# Editing a minibinder against ArdA

The target is the antirestriction protein ArdA from Dysgonomonas, possibly a single domain of it.

Target sequence: MDRLINMMDARIYVSTDYVYNSGNFFGQWMQLCDYKNKQEFRSAFCSLYPSEKEPVLLILYWQDVPKPLICINDISSKIFKLMNLLSGFDSYRNKAFHLWIDRFSPEIFNCKSREIIRLFENSYQGYYEETELFGRYYAKECLAITNPDFDYALFGVQLLEEQFIQIEGYVFKRITIN

Starting binder, a helical miniprotein of 69 residues: NEIEALYDEAARYADQGRFDEAERAFRQAAELEPAYEAHLDRLRSIRDDDEKREFVNKVREKYRELIAQ

Predicted structure:
Amino acid sequence: MDRLINMMDARIYVSTDYVYNSGNFFGQWMQLCDYKNKQEFRSAFCSLYPSEKEPVLLILYWQDVPKPLICINDISSKIFKLMNLLSGFDSYRNKAFHLWIDRFSPEIFNCKSREIIRLFENSYQGYYEETELFGRYYAKECLAITNPDFDYALFGVQLLEEQFIQIEGYVFKRITIN
Amino acid sequence: NEIEALYDEAARYADQGRFDEAERAFRQAAELEPAYEAHLDRLRSIRDDDEKREFVNKVREKYRELIAQ
């Protein structure tokens, strides 16, 4: 079972085509949160290989990077944009985002970074320790129901069977990409 | 150095044609340094026994050079 990705911990193990094809299979780690954007990352990468005029990036291994954003010779600028947007999230919201990404699969990364965040924000409903609490919240805030005789626990279960999903207490509105 | 010992062991196994054992040693090295999973993945992708042996011995050689600095 794959562990949950946290893009704020993303790192890649790099070398160059020249070094690797020379028979030296060892490189070095680069922590992606150290760079504001892909241009800053690229400059840092080039500085690791001052004897190469135009070093060709080779990514030998990585951690905490969504697969659609990385290949052997490149890292998408989208990872840096997402990390910048996520840097404003508290730990609960950051966890919720990564649970949401894991649930909604690689097609989400066809969207631009701001759209990914917008889809998440429209989907995310909060953390609810119990199903009844979500039922109470939705009944009150969306339907103006506060009647003590209303079956909030049953309502919460019905919401989670139809419109919403709950993962580790985090509730999300079901979405369709495309 | 545990990784050096593991790669030395892998090279001995590869010289004997015992590539499953060499892979196990590479996996153990990757448990200590996750980036070295790339070396295990490449070893597994090689079909020719002579090429496997060459690769394992090159990894050992280059690792020794790395730690000698």

The site on ArdA is rich in aromatic side chains. It comprises a loop running through Gly23, Asn24, Phe25 and Phe26, the helical Tyr20, and the strand residues Tyr13, Trp29, Leu60, Tyr61 and Gln63. The binder meets it mainly with helices 3 and 4 and the loop leading into helix 3. No affinity measurements underlie this account; every structure and outcome is a prediction.

## 1. H39L/K62Q

Affinity annotation (H39L/K62Q): a predicted improvement over the starting design.

In helix 3, His39 hydrogen-bonds to the backbone of target Phe25 and touches Phe26. Leucine gives up that bond but lies against both phenylalanines. In helix 4, Lys62 only rests along the target loop, whereas Gln62 hydrogen-bonds to the backbone of Gly23 and Phe25. Binder Tyr7 loses touch with target Phe26.

A nonpolar side chain for the rings and an amide for the backbone make chemical sense, though their contributions cannot be separated. Both edits are carried forward.

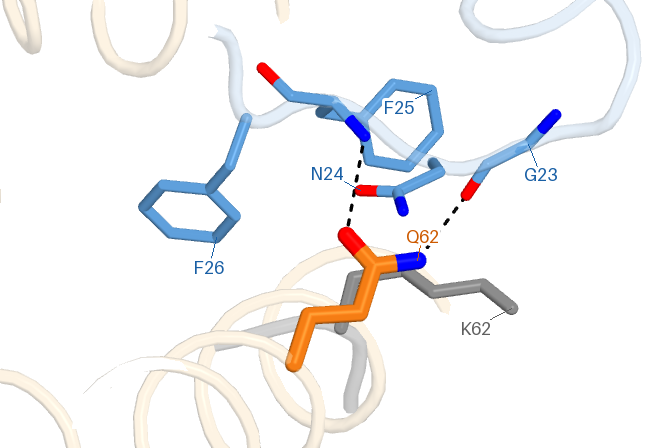
K62Q beside target Gly23, Asn24, Phe25 and Phe26, with the old side chain gray, the new one orange and target residues blue. In every panel, a dashed line is a polar contact in that particular model; some don't hold up in repeat predictions, and the text doesn't count them.

## 2. P34Y

Per the model, P34Y probably impairs recognition of the target severely compared with the best design so far.

Pro34 opens helix 3 and rests against target Tyr61. With tyrosine there, the complex cannot be placed reliably. Proline may matter both for that contact and for holding the start of the helix in shape.

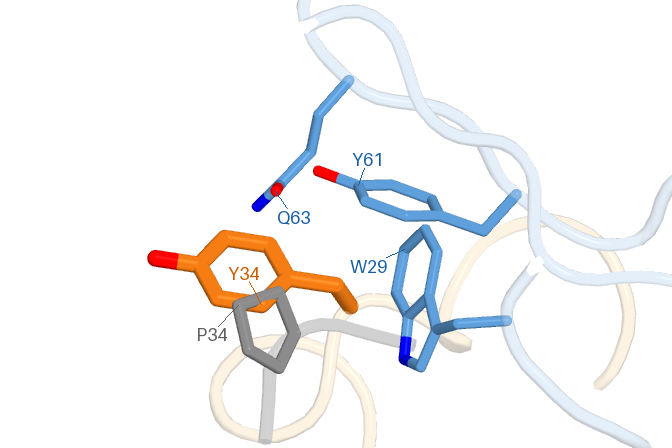
P34Y with target Trp29, Tyr61 and Gln63.

## 3. A35Q/L39A

Entry for A35Q/L39A: relative to the best design so far, predicted binding deteriorates sharply.

In helix 3, Gln35 keeps alanine's contacts with target Tyr13 and Trp29 and adds Tyr61. Ala39, however, leaves target Phe26 and only grazes Phe25. Binder Tyr7 regains Phe26, but Lys58 loses Phe25, and the hydrogen bonds from Glu33 to target Trp29 and Gln62 to the Phe25 backbone disappear. Crowding at 35, a hollow at 39, or both could unsettle the interface.

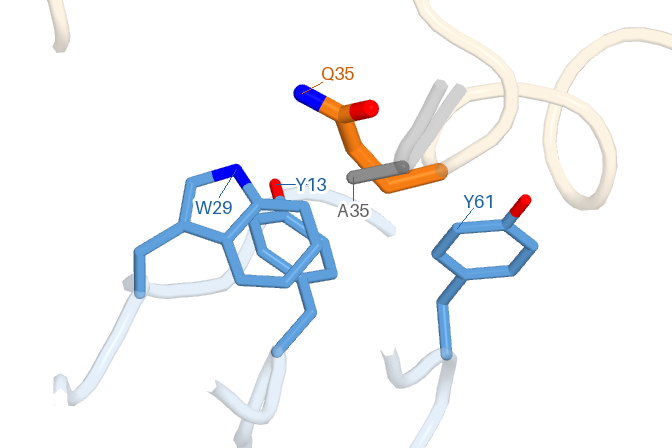
A35Q with target Tyr13, Trp29 and Tyr61.

## 4. K58R

When you put K58R into the best design so far, predicted affinity for the target holds about steady.

Lysine and arginine both lie against target Phe25 from helix 4. Each is long and positively charged, which likely makes them interchangeable here. Lys58 stays.

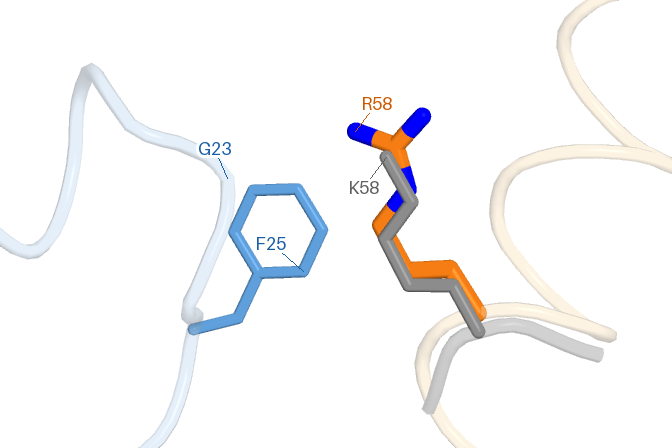
K58R with target Gly23 and Phe25.

## 5. E33L

Versus the best design so far, E33L is predicted to bind far worse.

Glu33, in the loop before helix 3, hydrogen-bonds to target Trp29. A leucine side chain cannot accept a hydrogen bond, and the mutant has no dependable docked arrangement. The glutamate may help anchor this edge of the interface.

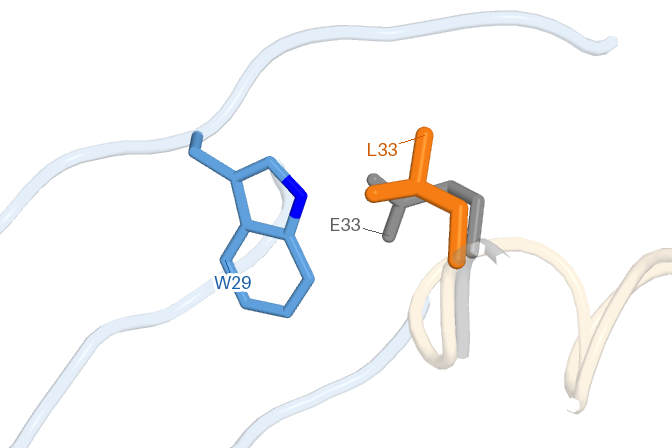
E33L with target Trp29.

## 6. E33D/R42I

Introduced into the best design so far, E33D/R42I gives a modelled affinity that is badly compromised.

Aspartate shortens the side chain that reaches target Trp29. In helix 3, isoleucine replaces an arginine that hydrogen-bonds to target Tyr20 and leans on Tyr20 and Phe25. The mutant's placement is too uncertain to show new contacts, and either edit could be responsible.

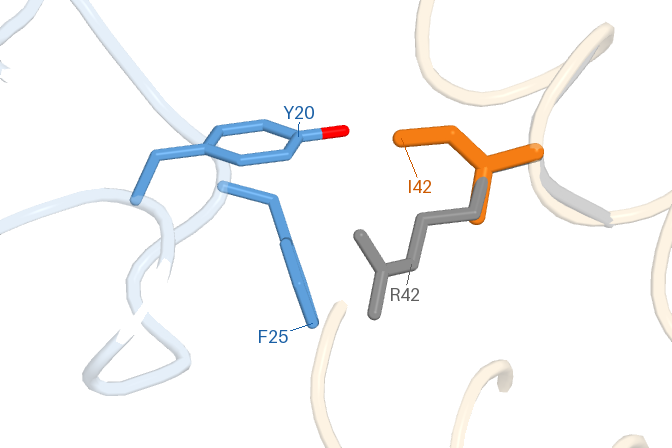
R42I, overlaid on the earlier design's pose, with target Tyr20 and Phe25.

## 7. P34Y/R42L

Affinity annotation (P34Y/R42L): a steep predicted decline from the best design so far.

The binder loses the proline beside target Tyr61 and the arginine whose polar tip reaches target Tyr20, and no trustworthy complex emerges. Since P34Y alone has a similar effect, this mutant says little about leucine at 42.

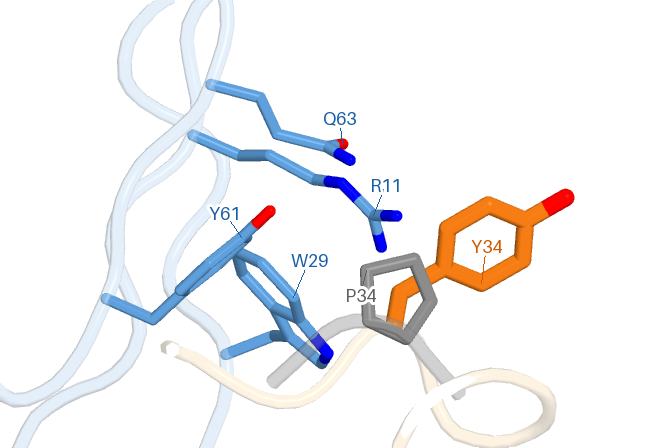
P34Y, overlaid on the earlier design's pose, with target Arg11, Trp29, Tyr61 and Gln63.

## 8. Y36R

Per the model, Y36R probably impairs recognition greatly relative to the best design so far.

Tyr36 in helix 3 lies against target Phe26. Arginine keeps that contact and adds a hydrogen bond to target Tyr13, so the contacts do not explain the loss. Perhaps a flexible, charged chain is a poor substitute for a ring on this aromatic surface.

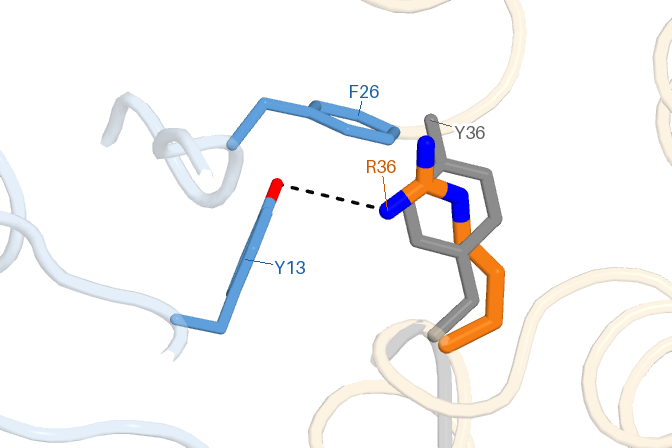
Y36R with target Tyr13 and Phe26.

## 9. P34V

Entry for P34V: against the best design so far, computed binding deteriorates heavily.

Valine is nonpolar and close to proline in size, yet the binder's position becomes uncertain, with no reliable counterpart to the contact with target Tyr61. Bulk alone therefore seems unlikely to explain the sensitivity of position 34.

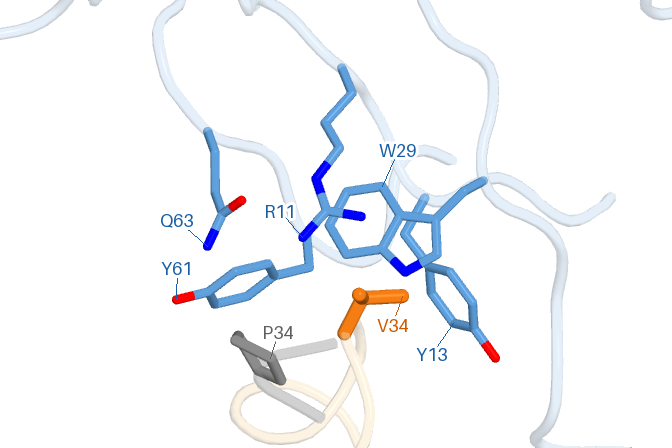
P34V, overlaid on the earlier design's pose, with target Arg11, Tyr13, Trp29, Tyr61 and Gln63.

## 10. P34D

When you put P34D into the best design so far, expected affinity falls a long way.

Aspartate often suits the start of a helix, but here it replaces a nonpolar ring next to target Tyr61 with a charge, and docking is again unresolved. Aromatic, branched and acidic replacements all fare poorly, pointing to proline's own shape or rigidity.

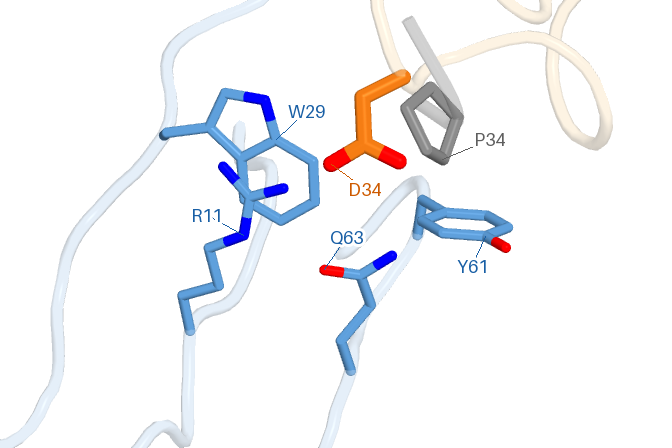
P34D, overlaid on the earlier design's pose, with target Arg11, Trp29, Tyr61 and Gln63.

## 11. L39F

Versus the best design so far, L39F is predicted to bind worse.

Phenylalanine touches target Phe25 and Phe26 just as leucine does, so the contacts offer no explanation. Its larger, rigid ring may fit less comfortably against them.

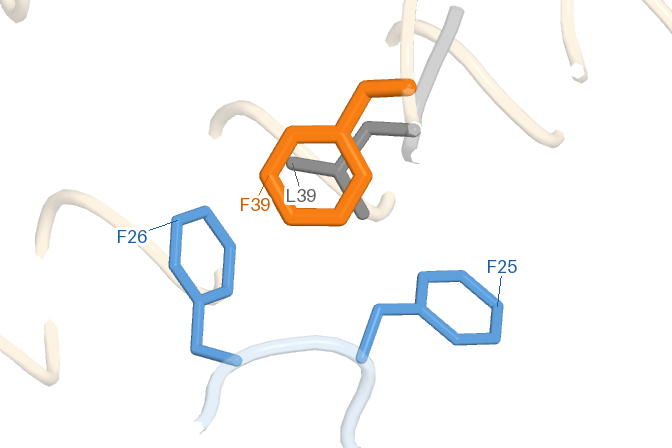
L39F with target Phe25 and Phe26.

## 12. A38Q

Introduced into the best design so far, A38Q gives a predicted affinity that is improved.

From helix 3, Ala38 only brushes target Leu60. Glutamine makes fuller contact with Leu60 and hydrogen-bonds to the backbone of target Phe25. It appears to fill unused space while supplying a partner to the backbone that His39 engages in the starting design. A38Q is carried forward, joining H39L/K62Q.

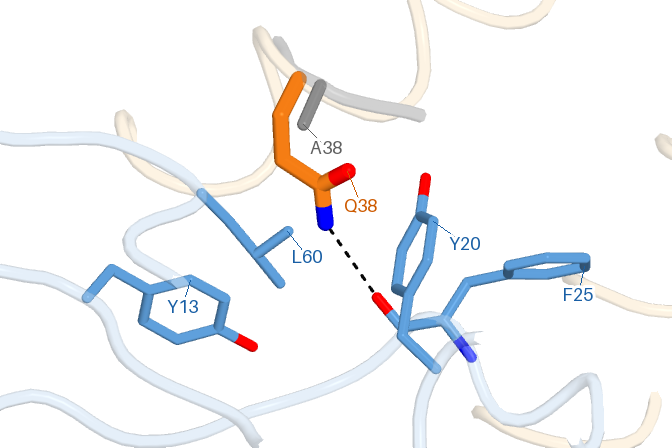
A38Q with target Tyr13, Tyr20, Phe25 and Leu60.

## 13. Q62V

Affinity annotation (Q62V): a large predicted decline from the best design so far, which now includes Gln38.

Valine still touches target Asn24 and Phe26 but cannot make glutamine's hydrogen bonds to the backbone of Gly23 and Phe25. This single edit suggests that those bonds matter, although valine's weaker preference for helices may also contribute.

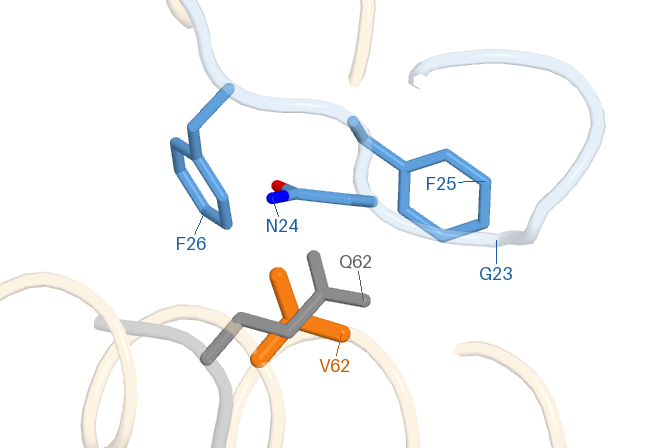
Q62V with target Gly23, Asn24, Phe25 and Phe26.

## 14. A35F

Per the model, A35F probably impairs recognition severely compared with the best design so far.

The methyl group of Ala35 nestles against target Tyr13 and Trp29. With phenylalanine, no convincing bound arrangement is found. There is probably too little room for another ring.

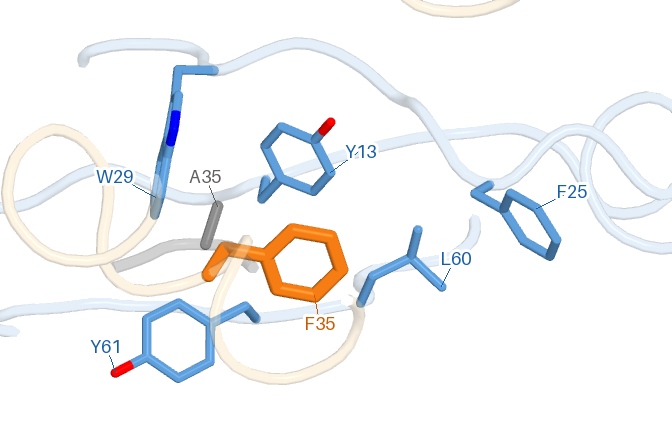
A35F with target Tyr13, Phe25, Trp29, Leu60 and Tyr61.

## 15. E33D/P34W

Entry for E33D/P34W: relative to the best design so far, predicted binding deteriorates markedly.

Asp33 preserves the hydrogen bond to target Trp29, while Trp34 meets target Gln63 instead of Tyr61. Binder Val59 gains contact with target Phe25. The other mutants at 34 make the lost proline a likely cause, but a cost from E33D cannot be excluded.

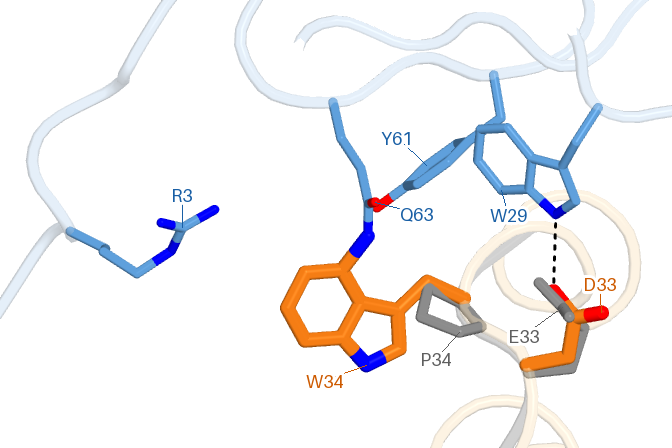
E33D/P34W with target Arg3, Trp29, Tyr61 and Gln63.

## 16. L39M/K58Y

When you put L39M/K58Y into the best design so far, computed affinity falls sharply.

Met39 retains target Phe25 and Phe26. Tyr58 keeps Phe25 and adds contact with target Gly23, including a backbone hydrogen bond, while Gln62 loses its own bond to Gly23. Binder Glu33 lies closer against target Trp29, but Glu37 loses Tyr61 and Arg42 no longer leans on Tyr20. The new bond may come at the expense of the wider fit, though neither edit is isolated.

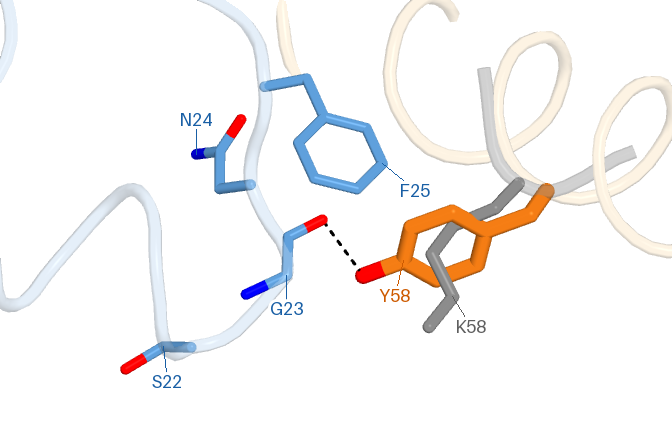
K58Y with target Ser22, Gly23, Asn24 and Phe25.

## 17. Q38M/L39A

Versus the best design so far, Q38M/L39A is expected to bind far worse.

Met38 touches target Tyr20, Phe25 and Leu60 but lacks glutamine's bond to the Phe25 backbone. Ala39 keeps Phe25 and loses Phe26. Binder Ala35 gains target Tyr61, while Arg42 stops leaning on Tyr20 and Lys58 leaves Phe25. Methionine's broader nonpolar contact apparently cannot offset these losses, and the edits' separate effects are unknown.

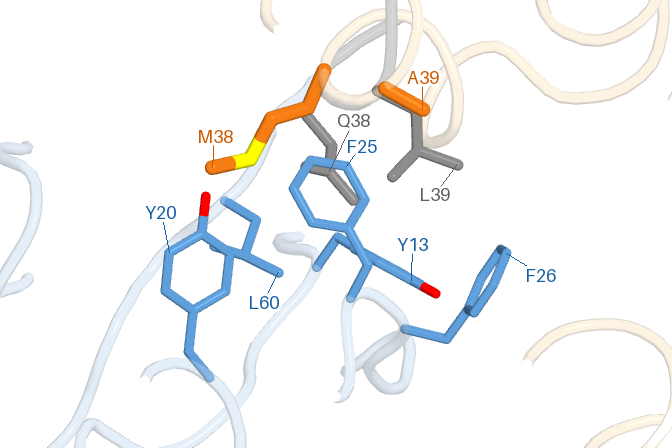
Q38M/L39A with target Tyr13, Tyr20, Phe25, Phe26 and Leu60.

## 18. A35G

Introduced into the best design so far, A35G gives a predicted affinity that is compromised.

Without alanine's methyl group, position 35 only skims target Tyr13, Trp29 and Tyr61. New contacts from binder Tyr36 to target Tyr13 and Lys58 to Gly23 do not make up for it. Glycine may leave a gap and loosen the helix, though the loss is smaller than with phenylalanine.

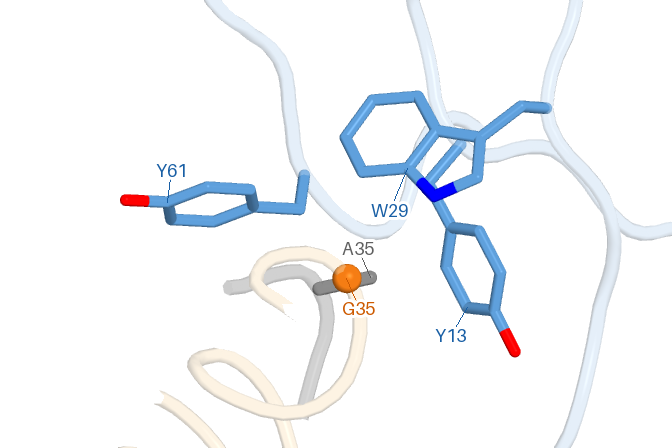
A35G with target Tyr13, Trp29 and Tyr61.

## The final design and what ArdA wants

The overall best is mutant 12, carrying A38Q/H39L/K62Q. It is predicted to bind far better than the starting design, with a confidently modelled interface.

Final sequence: NEIEALYDEAARYADQGRFDEAERAFRQAAELEPAYEQLLDRLRSIRDDDEKREFVNKVREQYRELIAQ

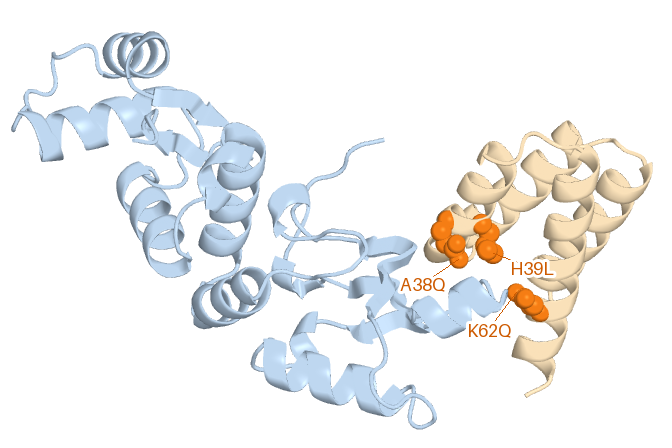
The final complex, with the target pale blue, the binder pale orange and the side chains that differ from the start as orange spheres.

The predictions favor a binder that covers target Phe25 and Phe26 while hydrogen-bonding to the backbone of their loop. Glutamines at binder positions 38 and 62 supply the bonds. A medium-sized nonpolar residue, Leu39, meets both rings, and Tyr36 lies against Phe26. Helix 4 completes the cover with Phe55, Lys58, Val59, Tyr63 and Leu66; of these only 58 is varied, and arginine serves about equally well there. Binder Arg42 bonds to target Tyr20, but its importance is never tested alone.

At the target's strands, the predictions favor a hydrogen-bond acceptor at binder position 33 for Trp29, proline at 34 against Tyr61, and a small alanine at 35 against Tyr13 and Trp29.

They argue against replacing Pro34, putting phenylalanine or glycine at 35, enlarging Leu39 to phenylalanine, swapping Tyr36 for arginine, or making 33 or 62 nonpolar. An added hydrogen bond is not enough in itself: the designs predicted to bind best add theirs while keeping the close fit against ArdA's aromatic rings.